Side-chain variants of a nanobody against a Roseburia nucleotidyltransferase domain protein

The surface covered by this nanobody was a patch of helix, strand and loop on a nucleotidyltransferase domain-containing protein from Roseburia, where aromatic and aliphatic side chains lay beside a few charged ones. Every structure and outcome here reflects a computer prediction of the interface, and none was measured in a laboratory.

Target sequence: MPVSISNILREYVKGIKNIFGCDYEKTILYGSYARGDNRLDSDIDIMILVKCDDDMIHQYMRAVRDFTYDINEKYDSEIMPIVKNAEHFKIWIPNYPFYNNVAKEGIEINV

Starting nanobody: EVQLVESGGGLVQPGGSLTLSCAASGFTFSDYVNAWYRQAPGKKRELVAGVYSDGNAFYMDSVKGRFTISRDNAKNSVYLQMNSLRAEDTAVYYCAALPPDPFLSDYWGQGTLVTVSS

Structure prediction before any mutation:
Amino acid sequence: MPVSISNILREYVKGIKNIFGCDYEKTILYGSYARGDNRLDSDIDIMILVKCDDDMIHQYMRAVRDFTYDINEKYDSEIMPIVKNAEHFKIWIPNYPFYNNVAKEGIEINV
Amino acid sequence: EVQLVESGGGLVQPGGSLTLSCAASGFTFSDYVNAWYRQAPGKKRELVAGVYSDGNAFYMDSVKGRFTISRDNAKNSVYLQMNSLRAEDTAVYYCAALPPDPFLSDYWGQGTLVTVSS
């Protein structure tokens, strides 16, 4: 995990875990921060994998957006979360280039 | 409003054939990866086949050689030709569209029932 954003991401993922509770599975940093070719003002691209389906994800999204806004204001950051069902992500990795790239270049964030 | 509407489901005997259709509206169909899923009673929904925007297709092992997915971008439609049908192919079949941009929504149809039975 890049040192420059490690404290922000640890705080962010702790809050995300609190929002999703038992439905939380893992968080993956991807994009330029994961590759190491980011600028300081680059978006922080985050995939949040959860155990629940799209209908339940939709119900969580207001809390996710509000929390993301608060963290981005606090740190002047541009965290850009995507929330997906973990099983859907797994089955599509071989056949969906975006998910394939996240799986290859992504860094799991453990807190 | 985005819609995916499946049709072509029905009752068919083992060894028979059906063609499923999915008509799309309300989005730029040609940019999406389209897929068919199915859900048998008491089972999880499973991916069956997909087709990329350029027409290239892929299949899960359970249907390879029996099913063919295709798309017609001019008609905003996706098709699933199902041959050599078996009892285990009985399911509700769903059309899905996965966006090129991960921040856009996936889209799903309401499903069409296929029953393979004597």

Numbering is sequential along each chain and follows no antibody scheme. At the start, the target's W92 was surrounded by binder residues V33, A35, Y37, L47, F58 and L98, while CDR3, the binder's third binding loop, reached target I82, K84 and F98. Each variant was made from, and compared with, the best design so far, called the incumbent.

The first variant was S105D/D106N, in CDR3. S105 had no steady partner, while D106 formed a salt bridge with target K84 but also sat near the negatively charged target D54. Predicted affinity rose, and the variant became the incumbent. N106 hydrogen-bonded to target H88, D105 grazed target H58, and the backbone of binder P102 gained a hydrogen bond to target K84, although binder Y37 and P102 each lost some packing. An amide can keep hydrogen bonding without repelling a nearby carboxylate, which may explain the gain, but the two mutations were not tested apart.

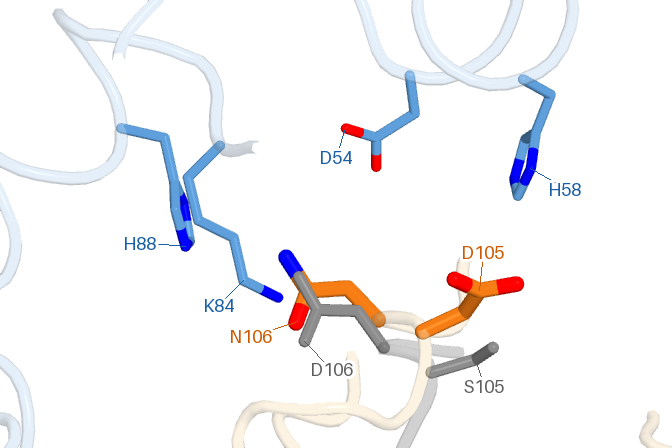
S105D/D106N, with old side chains in gray, new ones in orange, and target D54, H58, K84 and H88 in blue. In every panel, a dashed line is a polar contact in that particular model; some don't hold up in repeat predictions, and the text doesn't count them.

Y52F/P99G changed two loops. In CDR2, Y52 lay against target N95 and hydrogen-bonded to its backbone, and in CDR3 the backbone of P99 bonded to target Y96. The variant came out far behind in the prediction and could not be placed reliably on the target. Phenylalanine lacks tyrosine's hydroxyl and glycine loosens a backbone that proline restrains, so either could have contributed.

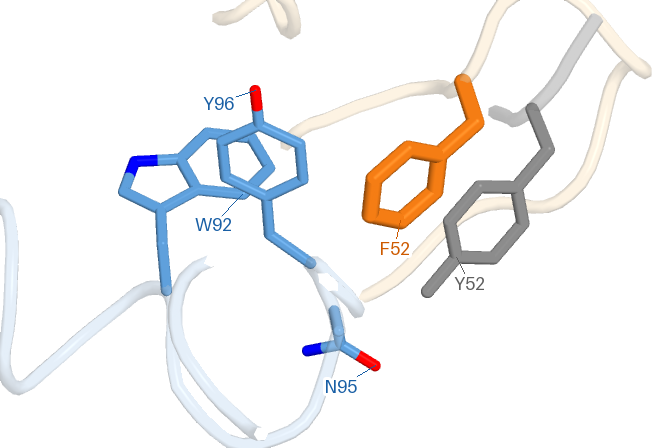
Y52F beside target W92, N95 and Y96.

A35L/D105S enlarged a CDR1 alanine that rested on target W92 and returned serine to a position that grazed target H58. Computed binding went down sharply, and no trustworthy arrangement of the complex emerged. Leucine may have crowded the space occupied by the tryptophan ring, though the loss of the aspartate could also have mattered.

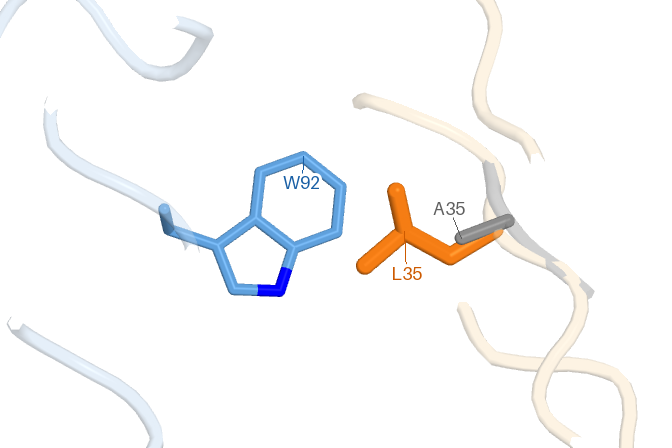
A35L and target W92, with the variant laid onto the earlier design's pose.

P99V replaced the CDR3 proline whose backbone bonded to target Y96. The result was a predicted gain, and the mutation was carried forward. The nanobody shifted on the target, with the backbone of V99 now bonded to target H88. Binder V33 met target I91, and in the framework, L47 met target E87 and R45 formed a salt bridge with target D53. In exchange, binder V33 left target Y96, and target W92 lost its packing with binder A35 and its hydrogen bond to binder Y37. Unlike proline, valine has a backbone NH and permits a more extended chain, which plausibly allowed the new fit.

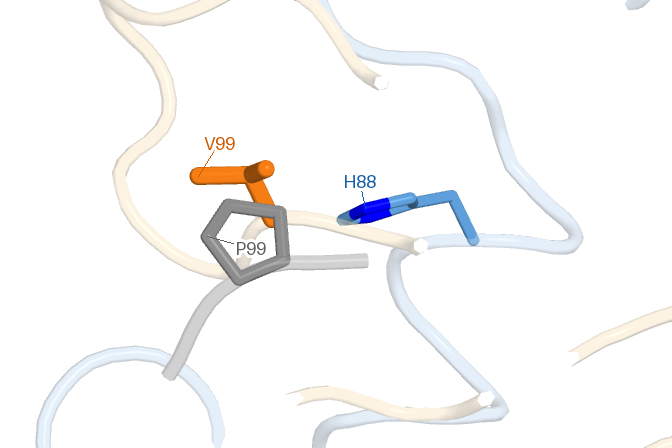
P99V and target H88, with the old binder laid onto the new pose.

V33L/V99T altered a CDR1 valine that sat against target I91 and W92, along with the CDR3 valine bonded to target H88. Predicted affinity fell steeply. L33 kept both neighbors, but T99 only brushed target H88 and W92, without the backbone bond. Binder R45 lost its salt bridge, and binder Y52 and L98 lost their packing against target I91. Threonine resembles valine in shape but is polar, so it may have unsettled the loop, or the longer leucine may have nudged the binder away.

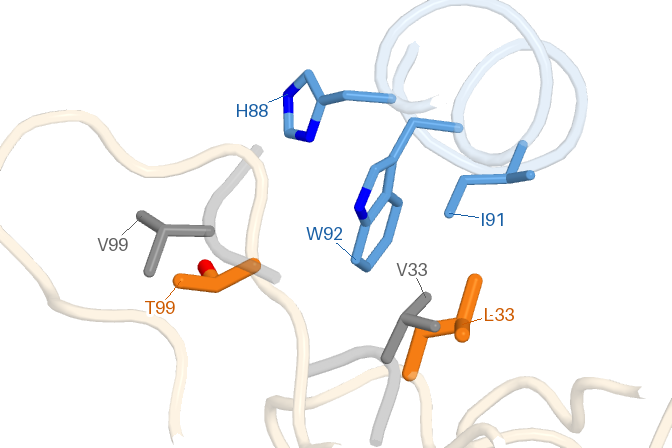
V33L/V99T with target H88, I91 and W92.

Next came F58V/P100W. In CDR2, F58 leaned on target I91, while in CDR3, P100 nestled against target W92 and Y96 and made a backbone hydrogen bond to target Y99. This variant was expected to be a much weaker binder, and its position on the target was uncertain. Tryptophan was probably too bulky for the proline's niche, and valine may have been too short to replace the phenyl ring.

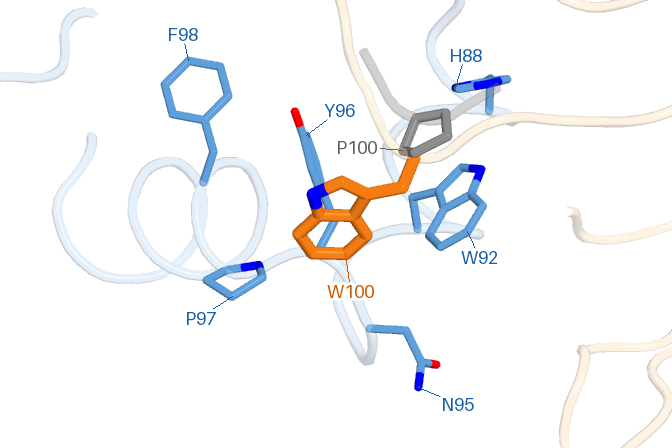
P100W laid onto the earlier design's pose, among target residues including H88, W92 and Y96.

D101W changed a CDR3 aspartate that only skimmed target K84, Y96 and Y99. A large predicted loss followed, with no dependable model of the complex. The aspartate's light contacts did not explain so large an effect. Its charge may have complemented the lysine or supported the loop's turn, or there may have been no room for an indole ring.

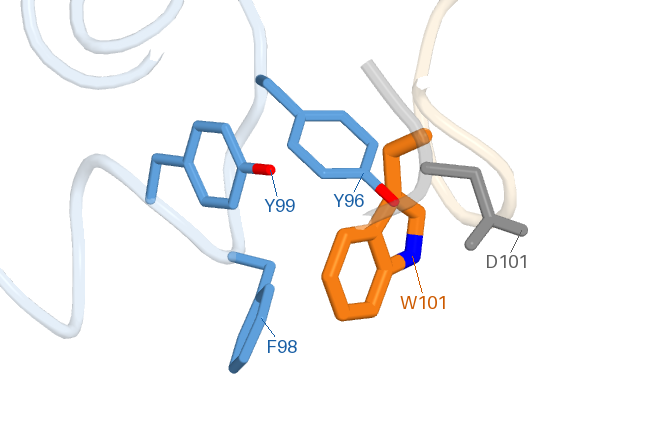
D101W laid onto the earlier design's pose, near target Y96, F98 and Y99.

Y52D/D105Y exchanged residue types between CDR2 and CDR3. Y52 now lay on target I91 and hydrogen-bonded to its backbone, while D105 pressed against and hydrogen-bonded to target H58, close to the like charge of target D54. The pair finished well behind the incumbent in the prediction, without a settled binding mode. An aspartate at 52 would cover an isoleucine poorly, and a tyrosine at 105 might not reproduce the short polar link to the histidine.

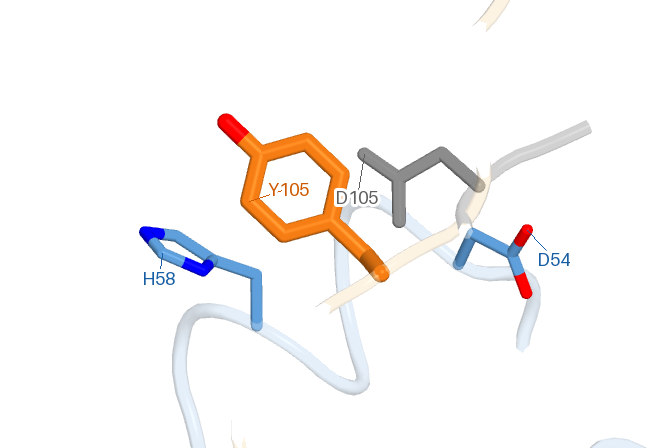
D105Y beside target D54 and H58.

V33L/V99P again lengthened the binder side chain touching target I91 and W92, this time restoring proline where the backbone bonded to target H88. Computed binding went down. The nanobody shifted and recovered earlier contacts: P99 bonded to target Y96, and binder A35 and Y37 returned to target W92. L33 kept only the tryptophan, while the R45 salt bridge, the L47 contact with target E87 and the Y52 bond to target I91 disappeared. This reversal suggested that binder residue 99 helped select between two ways of sitting on the target.

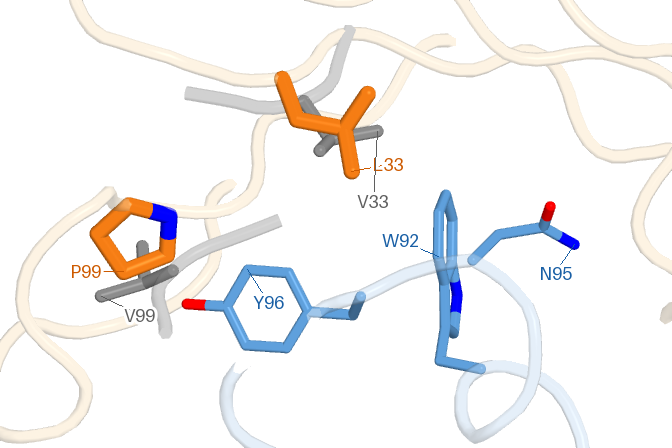
V33L/V99P with target W92, N95 and Y96, the old binder laid onto the new pose.

L104G removed a CDR3 side chain from a position that made only glancing contact with target K84. Predicted affinity dropped a long way, even though G104 made a backbone hydrogen bond to that lysine. The contacts did not account for the loss. Leucine may have braced the loop from within, whereas glycine would leave it more mobile and costlier to hold in place.

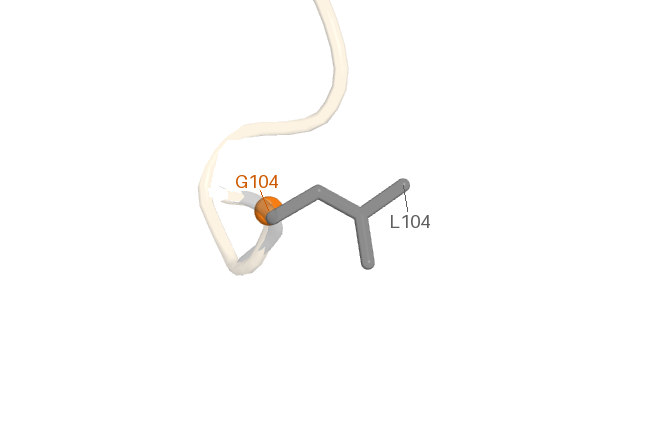
L104G, with no target residue close enough to be drawn.

P100Y/D101F put aromatic rings at adjacent CDR3 positions. P100 had fitted against target W92 and Y96 and bonded to target Y99, and D101 had lightly touched target K84, Y96 and Y99. The predicted loss was large, and the binder's placement was unresolved. As with tryptophan at either position, the likely difficulty was space, since an aromatic surface does not necessarily have room for more rings.

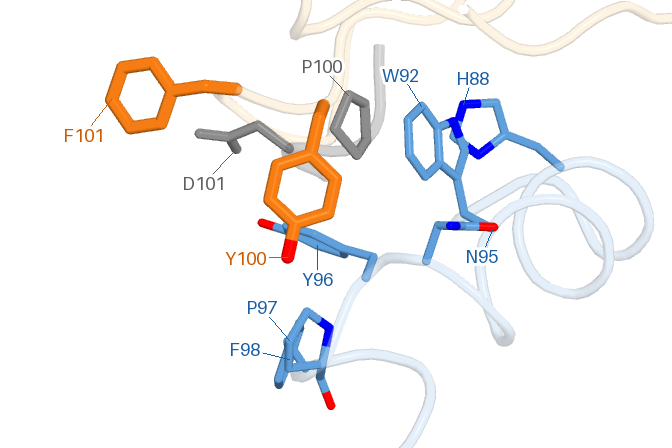
P100Y/D101F laid onto the earlier design's pose, with target residues including W92, Y96 and F98.

P100N/P102W replaced both remaining CDR3 prolines, the first lying against target W92 and Y96 and the second against target I82, F98 and Y99. The variant trailed far behind in the prediction, leaving no reliable contacts to read. Proline offers a compact nonpolar surface and a constrained backbone together, and probably neither asparagine nor tryptophan could supply both.

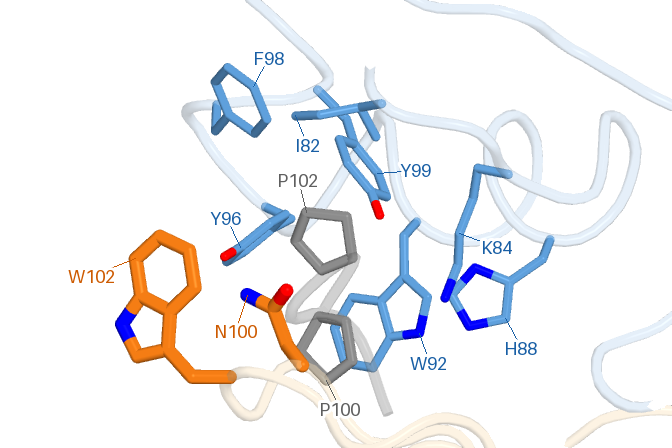
P100N/P102W laid onto the earlier design's pose, with target residues including I82, W92, Y96 and Y99.

Y52F, now on its own, removed the hydroxyl from the CDR2 tyrosine that covered target I91 and bonded to its backbone. Predicted affinity fell. F52 lay against target I91, W92 and N95, but the hydrogen bond was gone, as were the binder's R45 salt bridge and its L98 contact with target I91. The hydroxyl apparently helped position the nanobody in a way that broader ring contact could not replace.

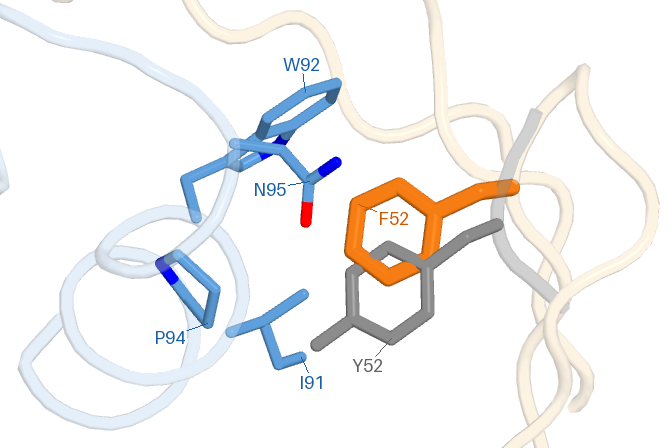
Y52F among target I91, W92, P94 and N95.

P102D introduced a charge where the CDR3 proline met target I82, F98 and Y99. Computed binding went down heavily, and the complex could not be modelled with confidence. A carboxylate would have to shed water to enter this largely nonpolar site, a likely penalty on top of the lost rigidity.

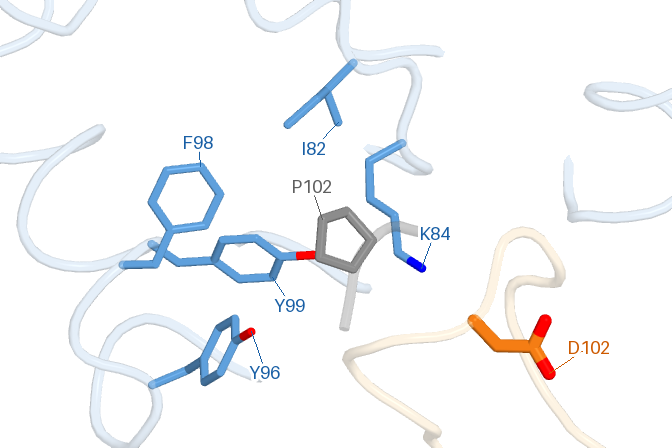
P102D laid onto the earlier design's pose, near target I82, K84, Y96, F98 and Y99.

Y32V/L104I changed two binder residues at the margin of the interface: Y32 in CDR1 just reached target W92, and L104 in CDR3 just reached target K84. The variant came out far ahead in the prediction and became the incumbent. V32 and I104 made the same faint contacts as their predecessors, so the interface offered no explanation. Both new side chains branch close to the backbone and might have steadied their loops, but neither could be credited alone.

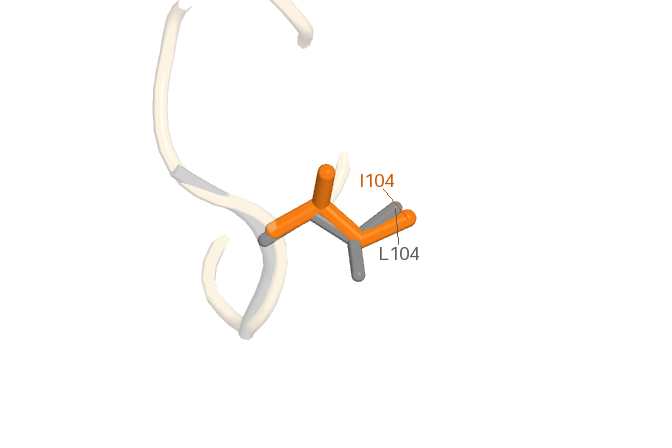
L104I, with no target residue near enough to appear.

V99G stripped the side chain from the CDR3 residue whose backbone bonded to target H88. It was expected to be a far weaker binder, with no clear position on the target. Glycine can make the same backbone bond in principle, so valine's contribution probably lay in holding the loop in a suitable shape.

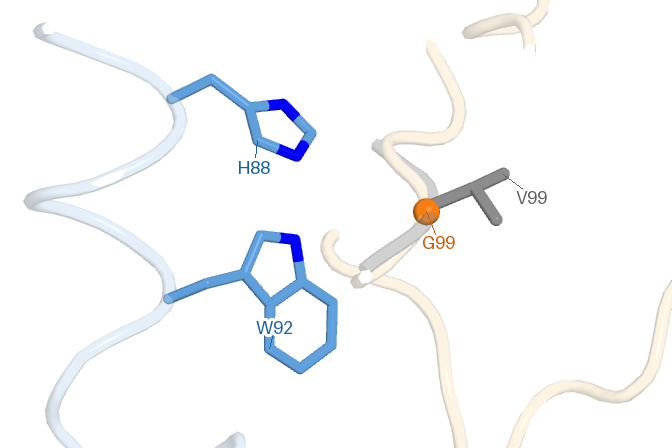
V99G laid onto the earlier design's pose, beside target H88 and W92.

V99L/F103P changed that same valine, bonded to target H88, together with the CDR3 phenylalanine resting on target I82. Predicted affinity fell greatly, and no credible docking remained. Leucine branches farther from the backbone than valine, while proline removes the aromatic ring and restricts the chain, so either might have distorted the loop.

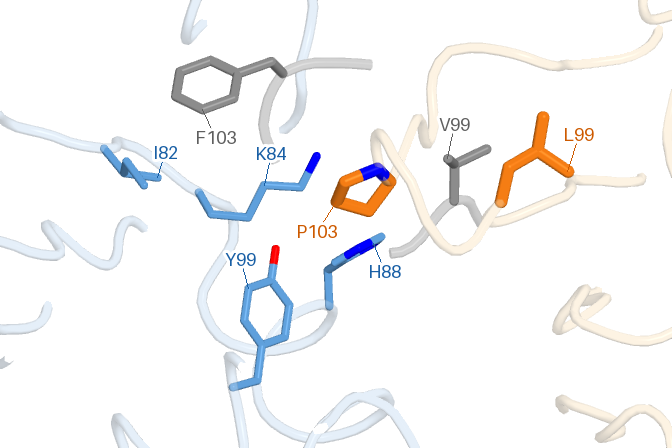
V99L/F103P laid onto the earlier design's pose, with target I82, K84, H88 and Y99.

D31S/F103Y altered a CDR1 aspartate that brushed target W92 and the CDR3 ring lying on target I82. Computed binding was essentially unchanged, and the incumbent stayed. S31 still brushed the tryptophan and Y103 still covered the isoleucine, suggesting that the added hydroxyl was tolerated where the ring was kept.

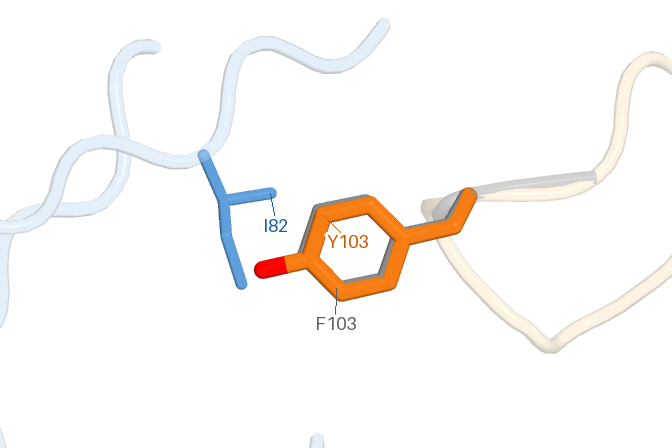
F103Y beside target I82.

D105Y, alone this time, replaced the CDR3 aspartate that lay against target D54 and H58 and hydrogen-bonded to the histidine. The outcome was a large predicted loss, with the binding geometry left uncertain. Removing a negative charge beside target D54 was evidently not enough. The bond to the histidine may have outweighed that repulsion, or tyrosine may have been too large.

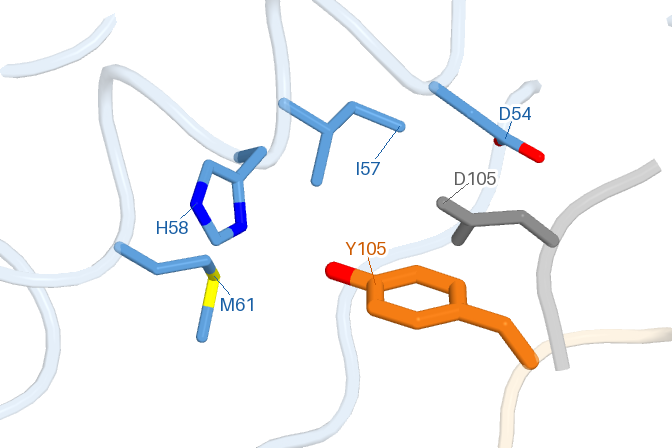
D105Y with target D54, I57, H58 and M61.

The best design overall carried Y32V/P99V/L104I/S105D/D106N. Its interface was modelled with confidence, and it was expected to be a much stronger binder than the starting nanobody.

Final sequence: EVQLVESGGGLVQPGGSLTLSCAASGFTFSDVVNAWYRQAPGKKRELVAGVYSDGNAFYMDSVKGRFTISRDNAKNSVYLQMNSLRAEDTAVYYCAALVPDPFIDNYWGQGTLVTVSS

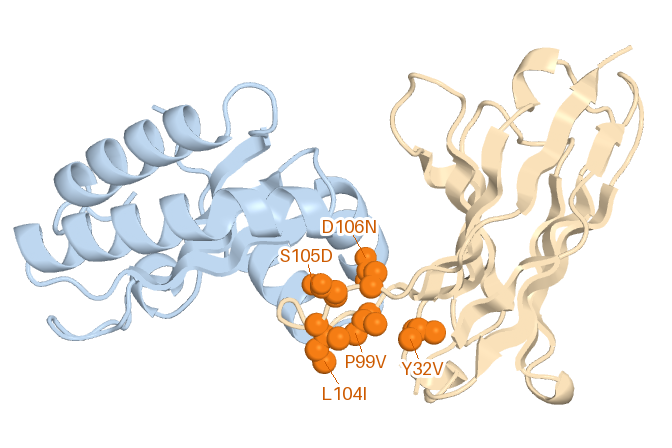
The whole final complex, with the target in pale blue, the binder in pale orange and side chains that differ from the start as orange spheres.

Taken together, the predictions favored a binder that covered target I91 and W92 with nonpolar surface, supplied by V33, Y52, F58, L98 and P100, with tyrosine preferred at 52 for its bond to the target backbone. In CDR3 they favored valine at 99, compact prolines at 100 and 102 against the target's aromatic rings, and phenylalanine or tyrosine at 103 over target I82. Polar links completed the site, joining binder D105 to target H58, a neutral binder N106 to target H88, and framework R45 to target D53. The binder pair V32 and I104 was also favored despite scarcely meeting the target.

The variants that the predictions disfavored carried large aromatics at binder positions 100 to 102 or 105, a negative charge at 52 or 102, or glycine at 99 or 104, although some of these appeared only alongside a second mutation. For this surface, the predictions favored a compact, well-supported CDR3 with a few well-placed hydrogen bonds over added bulk or flexibility.